Side-chain swaps in a minibinder against a bacterial macro domain-containing protein

The target is a bacterial macro domain-containing protein: MQVHVALAEIFKLQVDAIVNPANSLGIMGGGTGGAIRRHGGDVIQHEAMSRSPIAVGAAIVTGPGALPCAHIIHAPTMEEPGMRIGAENVRRAARAALIASDRLQFKVIAFPGMGTDLGDVPMDEAARAIVEEIRAHKRPFPETIYLVDTSQDMVEMFEDALRNAQQNL

The starting binder is: MEDFKKKVDELAEKFDKVMKELFKKYGKNSKEVRKFIFSFAKDYLKIEEEALKSPEGKEPLKRFLKVMKPHLRLLLQ

Co-folded model of the target and the binder:
Amino acid sequence: MQVHVALAEIFKLQVDAIVNPANSLGIMGGGTGGAIRRHGGDVIQHEAMSRSPIAVGAAIVTGPGALPCAHIIHAPTMEEPGMRIGAENVRRAARAALIASDRLQFKVIAFPGMGTDLGDVPMDEAARAIVEEIRAHKRPFPETIYLVDTSQDMVEMFEDALRNAQQNL
Amino acid sequence: MEDFKKKVDELAEKFDKVMKELFKKYGKNSKEVRKFIFSFAKDYLKIEEEALKSPEGKEPLKRFLKVMKPHLRLLLQ
């Protein structure tokens, strides 16, 4: 598995799937979820909400609306919009997204920073949780993962987490 | 900001009342509750967008979510 980090807007990526750090209701308000809805259209939120509740630790896949990706993986980090969470919820959401990617044979996916906006998870803890789940994932798919964010601090935390995961293997 | 705060509190009271009535009459898995949740999402998104324009907007948003929390938790059970 190849892993790349970039300063980028996830909704612009032409990949098999992008991960939305969702809530269990499928409401796509602020942060990454809101950006995906605003740029891809309300149809994305309508589809996600029609399949709610989505358990933390589970994931669903919707179409991309107007976005250039092929699919959107909605992996809740929180039950309610704006709920404070811990790094374990980020870990569970990342694992669910990876399992969905393997089941659906997505070759290339992208993760954003997760839980760092209203979830109140420190960026370093979020990056570590995501990277550790990626490293623990031993299935054939996905083959390539992009870790992207619009915050330079989040990008640096992803890079740091990748370095530390290599040392612990 | 005080006008926004009043509007948010009034909307919270309205939603709390409607959710209680719909849960009692139809139950949490009903199409009536599902339809209301879509309406709630539209209004929540407007509130959130306005609230995020300034640091002072977070408090009305938190109060709105606190009122809605018991209803949302019932939906997730």
């Amino acid at each position: 598995m190849q892993v790349h980090v970039a300063l980028a807007e996830i909704f612009k990526l032409q990949v098999d799937a992008i991960v939305n750090p969702a809530n269990s209701l499928g409401i796509m308000g602020g942060g990454t979820g809101g950006a995906i809805r605003r740029h891809g259209g309300d149809v994305i939120q309508h589809e996600a909400m029609s399949r709610s509740p989505i358990a933390v630790g589970a994931a669903i896949v919707t179409g991309p609306g107007a976005l250039p990706c092929a699919h959107i993986i909605h992996a809740p980090t929180m039950e309610e919009p704006g709920m404070r969470i811990g790094a374990e919820n980020v870990r569970r959401a990342a694992r669910a997204a990876l399992i969905a990617s393997d089941r659906l044979q997505f070759k290339v996916i992208a993760f954003p920073g997760m839980g760092t906006d209203l979830g109140d998870v420190p960026m370093d803890e979020a990056a570590r949780a995501i990277v550790e789940e990626i490293r623990a994932h031993k299935r054939p798919f996905p083959e390539t993962i992009y870790l992207v964010d619009t915050s330079q601090d989040m990008v640096e935390m992803f890079e740091d987490a990748l370095r530390n995961a290599q040392q612990n293997l | 900001m005080e006008d926004f705060k009043k509007k948010v509190d009034e909307l919270a009271e309205k939603f709390d009342k409607v959710m209680k009535e719909l849960f009692k009459k139809y139950g949490k898995n009903s199409k009536e509750v599902r339809k209301f949740i879509f309406s709630f999402a539209k209004d929540y998104l407007k509130i959130e967008e306005e609230a995020l324009k300034s640091p002072e907007g977070k408090e009305p948003l938190k109060r709105f979510l606190k009122v809605m929390k018991p209803h949302l938790r019932l939906l997730l059970q």

Every structure here is predicted, and every binding outcome is inferred from those structures rather than measured.

Round 1 swaps L to V at position 72, in the binder's third helix, and the predicted effect is positive. Leucine rests on the target's L25 and E80, while valine keeps L25 and meets E79 instead. The binder's L65 and M68 now reach the target's P81–G82 loop, although its F40 and L76 each give up a contact. The shorter side chain may let this helix settle closer to the loop. V72 is carried forward.

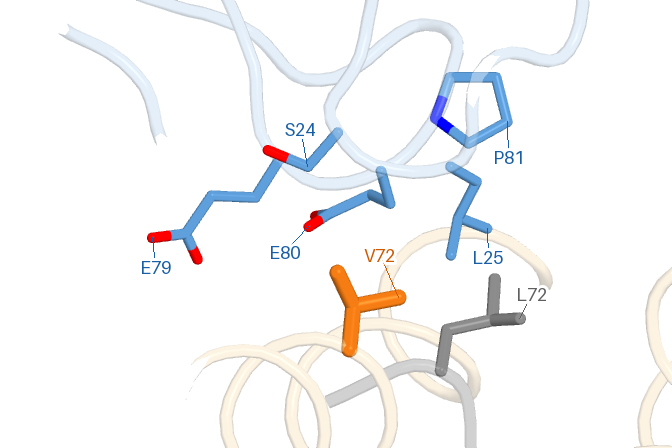
L to V at position 72, with the old side chain gray, the new one orange, and target residues including L25, E79 and E80 blue. Throughout, dashed lines are the polar contacts of just the one model drawn; a bond that most other predictions lack is treated as absent in the text.

Round 2 swaps K to Y at position 58 and L to D at position 75, both in the third helix. The predicted effect is strongly negative. Beforehand, binder K58 has no consistent partner and L75 leans on the target's P53. The variant cannot be placed reliably, so its contacts are unknown. Putting a charge against proline's nonpolar ring could be costly, but neither swap is tested alone. Both are dropped.

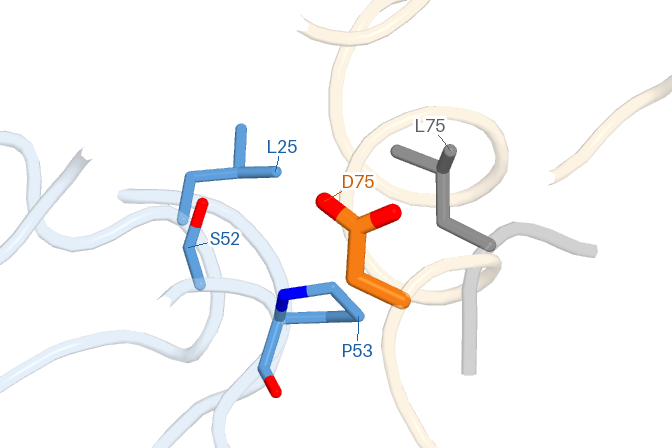
L to D at position 75, overlaid on the earlier pose beside target L25, S52 and P53.

Round 3 combines E to F at position 48 with K to R at position 69, for a strongly negative predicted effect. In the best design so far, second-helix E48 lies against target G29 and hydrogen-bonds to the backbone of G30, while third-helix K69 touches target E80. The variant's position on the target is uncertain. A phenylalanine side chain cannot form that hydrogen bond, which is one possible cause. Neither swap is kept.

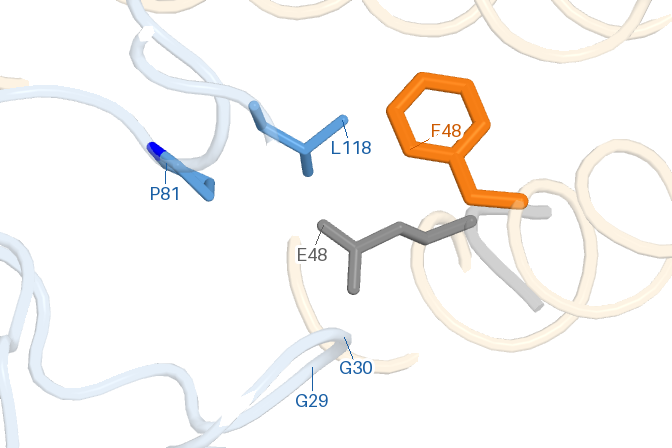
E to F at position 48, overlaid on the earlier pose near target G29, G30 and L118.

Round 4 swaps R to K at position 34 and P to I at position 60, and here the predicted effect is positive. On the second helix, arginine hydrogen-bonds to the backbone of target M49, S50 and S52, and lysine retains the S50 and S52 bonds. Binder R73 gains a salt bridge with target E79. Position 60 has no lasting target contact either way, though removing proline may steady the third helix. Credit cannot be divided, and both swaps stay.

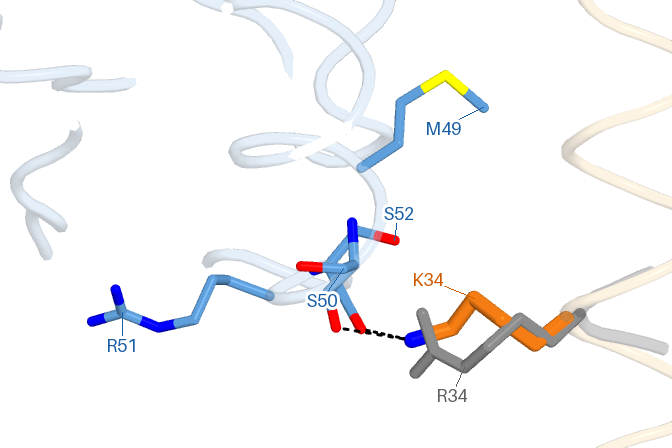
R to K at position 34, with target M49, S50 and S52.

Round 5 tries K to E at position 34 and L to F at position 76. Their predicted effect is strongly negative. Glutamate loses lysine's hydrogen bonds to target S50 and S52, as expected of a side chain that cannot donate to backbone carbonyls. At the end of the third helix, phenylalanine keeps leucine's contacts with target S24, P53 and A55 but trades E79 for I54. Either change could be responsible, and both are discarded.

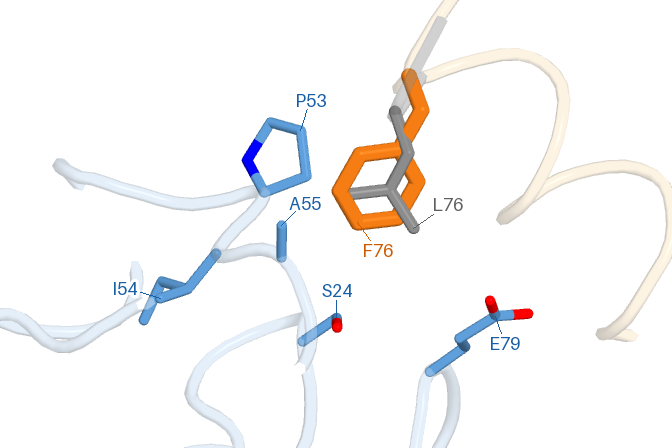
L to F at position 76, among target S24, P53, I54, A55 and E79.

Round 6 swaps L to N at position 45, in the second helix, with a negative predicted effect. Leucine touches target I27, whereas asparagine sits against G29 and R37 and hydrogen-bonds to Q45. Binder E49 also gains a salt bridge to target R37. These added contacts do not explain the decline. L45 stays.

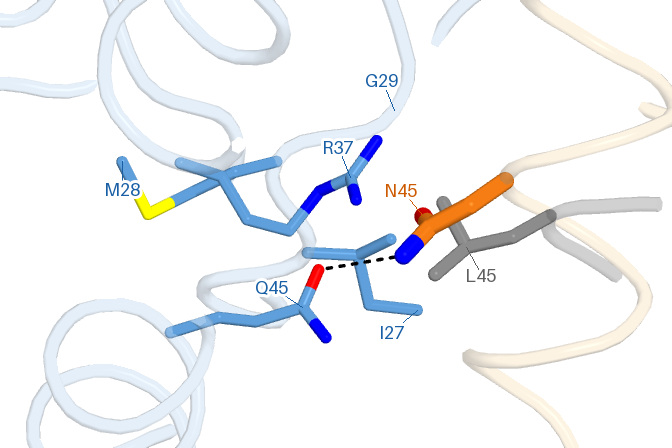
L to N at position 45, with target I27, G29, R37 and Q45.

Round 7 makes two second-helix swaps, I to M at position 37 and E to R at position 48, and the predicted effect is strongly negative. Isoleucine only grazes target M49, while methionine reaches L25. Arginine remains against target G29 but lacks glutamate's hydrogen bond to G30. As in round 3, this suggests that the glycine-rich loop suits a hydrogen-bond acceptor, although the accompanying swap may contribute. The pair is dropped.

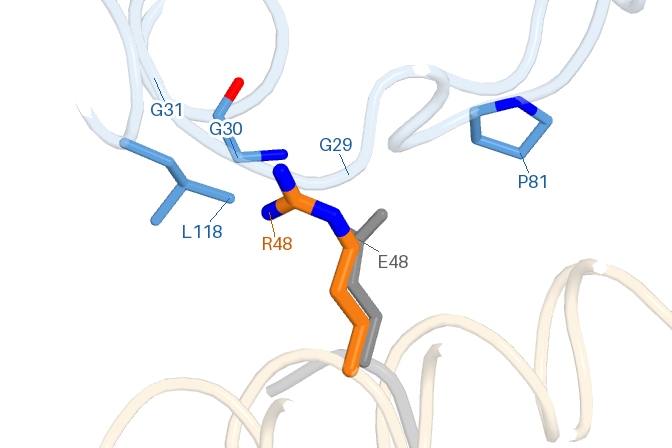
E to R at position 48, beside target G29, G30 and G31.

Round 8 swaps K to N at position 69. The predicted effect is strongly negative. Asparagine preserves lysine's contact with target E80 and adds a hydrogen bond to the backbone of P81, while binder V72 loses touch with target E79. A short polar side chain may seat the helix differently, but the contacts hardly account for so large a decline. K69 is retained.

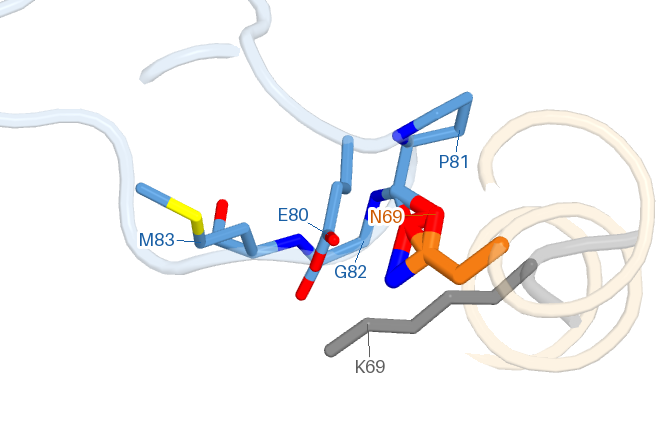
K to N at position 69, along the target loop from E80 to M83.

For round 9, the swap is L to I at position 76, and its predicted effect is negative. Isoleucine still meets target S24 and E79 but loses P53 and A55. Branching closer to the backbone probably keeps it from spanning this patch as leucine does. The best design so far keeps L76.

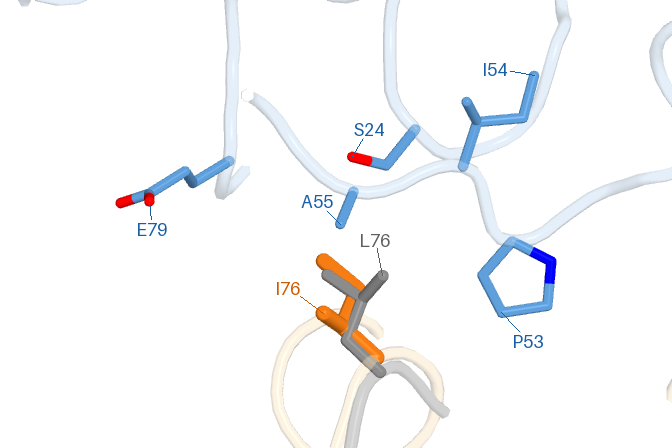
L to I at position 76, with target S24, P53, A55 and E79.

Round 10 swaps L to S at position 65, in the third helix, giving a positive predicted effect. Leucine simply rests on target G82. Serine fits against M83 and hydrogen-bonds to the backbone of P81, G82 and M83. A small hydroxyl-bearing side chain seems to suit this exposed loop backbone better than a bulky hydrocarbon. S65 is carried forward.

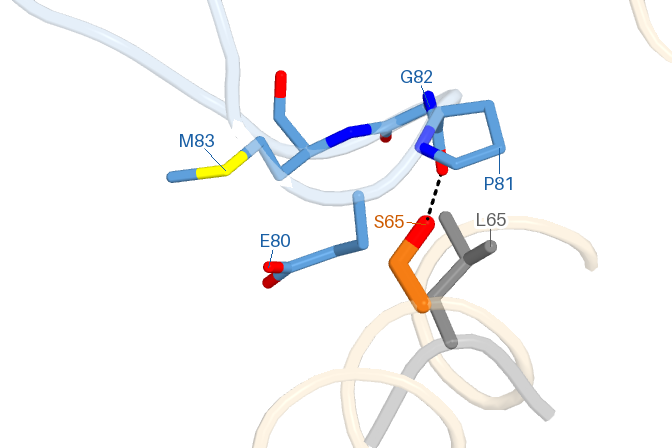
L to S at position 65, beside target P81, G82 and M83.

Round 11 pairs L to N at position 45 with K to Y at position 62. Together their predicted effect is positive. Here leucine already touches target G29 and R37, and asparagine keeps both while adding a hydrogen bond to Q45. On the third helix, lysine bonds to target L118 and D120 but sits near the like-charged R84. Tyrosine gives up those bonds and lies against M83 and R84. Relief of repulsion may explain the gain, or asparagine may cost less than in round 6 because position 45 no longer has a contact with target I27 to lose. Both swaps are kept, even though binder S65 loses its hydrogen bonds to target P81 and M83.

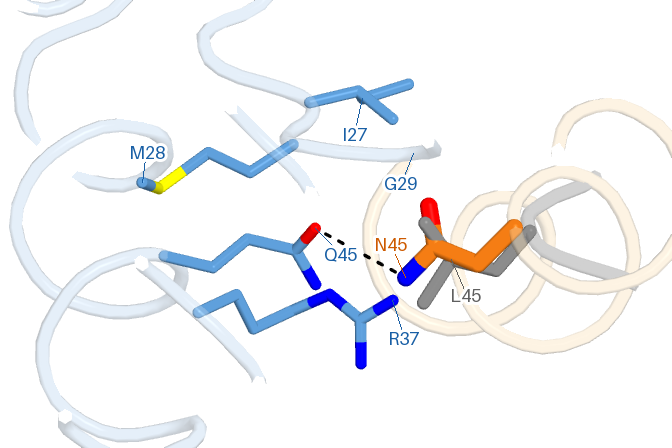
L to N at position 45, near target G29, R37 and Q45.

Round 12 swaps Y to H at position 44 and L to H at position 75, and the predicted effect is negative. On the second helix, tyrosine spans target I27 and P81, whereas the smaller histidine reaches only P81. Position 75 just brushes target L25 and P53 with either side chain, but neighbouring binder L76 loses target A55. Reduced nonpolar contact is a plausible cause. Neither swap is adopted.

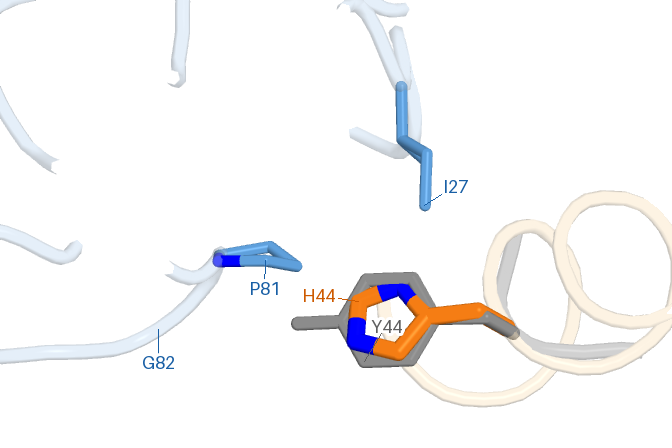
Y to H at position 44, with target I27, P81 and G82.

Round 13 brings N to M at position 45 and K to R at position 69, with an essentially neutral predicted effect. Methionine holds on to target G29 and R37 without the Q45 hydrogen bond, and arginine reproduces lysine's salt bridge to target E80. The Q45 bond therefore looks dispensable, unless the swaps offset each other. The best design so far is unchanged.

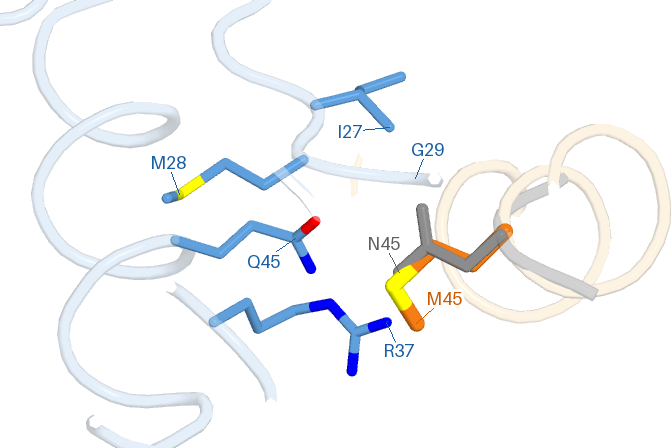
N to M at position 45, facing target G29, R37 and Q45.

Round 14 swaps F to W at position 38, in the second helix. The predicted effect is about neutral. Both rings cover target H46 and M49, although tryptophan loses S50 and binder K34 loses its hydrogen bond to target M49. The larger ring apparently fits without adding anything, and F38 stays.

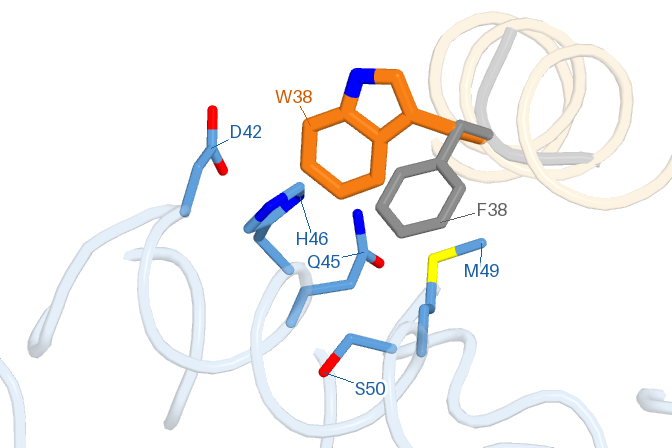
F to W at position 38, with target H46, M49 and S50.

Round 15 swaps E to A at position 49 and K to E at position 69, and the predicted effect is roughly neutral. On the second helix, alanine forfeits salt bridges to target R37 and R38 and only skims G29. Glutamate at 69 still lies along target E80, but a like-charge pairing replaces the salt bridge. These bridges may contribute little, perhaps because water competes for the charges. Neither swap is carried forward.

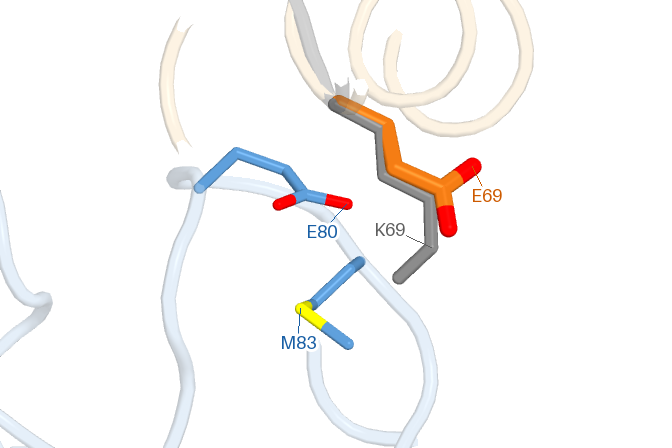
K to E at position 69, beside target E80 and M83.

The best design overall carries K34, N45, I60, Y62, S65 and V72, whose combined predicted effect relative to the start is strongly positive. Its sequence is: MEDFKKKVDELAEKFDKVMKELFKKYGKNSKEVKKFIFSFAKDYNKIEEEALKSPEGKEILYRFSKVMKPHVRLLLQ

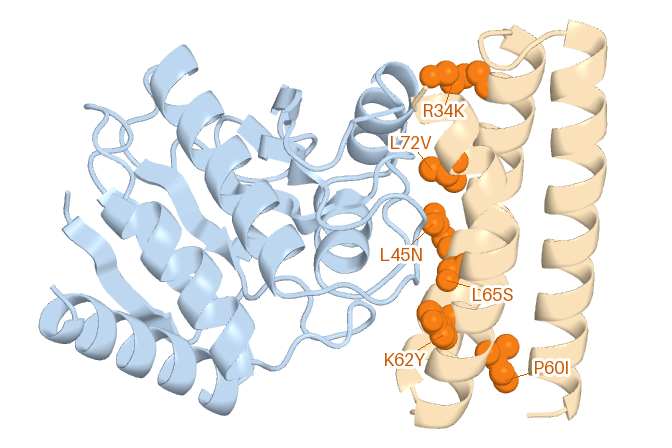
The final complex, with the target pale blue, the binder pale orange, and side chains that differ from the start as orange spheres.

The predictions favor a binder that lays two helices across this largely loop-built site. On the second helix, they favor a hydrogen-bond donor such as lysine at 34 for the backbone around target S52, an aromatic ring at 38 over target H46 and M49, and tyrosine at 44 between target I27 and P81. Binder F40 and A41 also cover target I27, though neither is varied. Glutamate at 48 appears to suit target G30, while the preference at 45 seems to depend on its surroundings.

On the third helix, the predictions favor tyrosine at 62 against target M83 and R84, a small serine at 65 beside target G82, and a long side chain of either charge at 69 along target E80. They also favor compact valine at 72 on target L25, and leucine at 76 reaching target P53 and A55. They disfavor asparagine at 69 and isoleucine at 76. On the weaker evidence of paired swaps, they also disfavor acids at 34 or 75, histidine at 44, and replacing binder E48. Throughout, close fit to the target's loops seems a better guide to predicted binding than extra hydrogen bonds or salt bridges.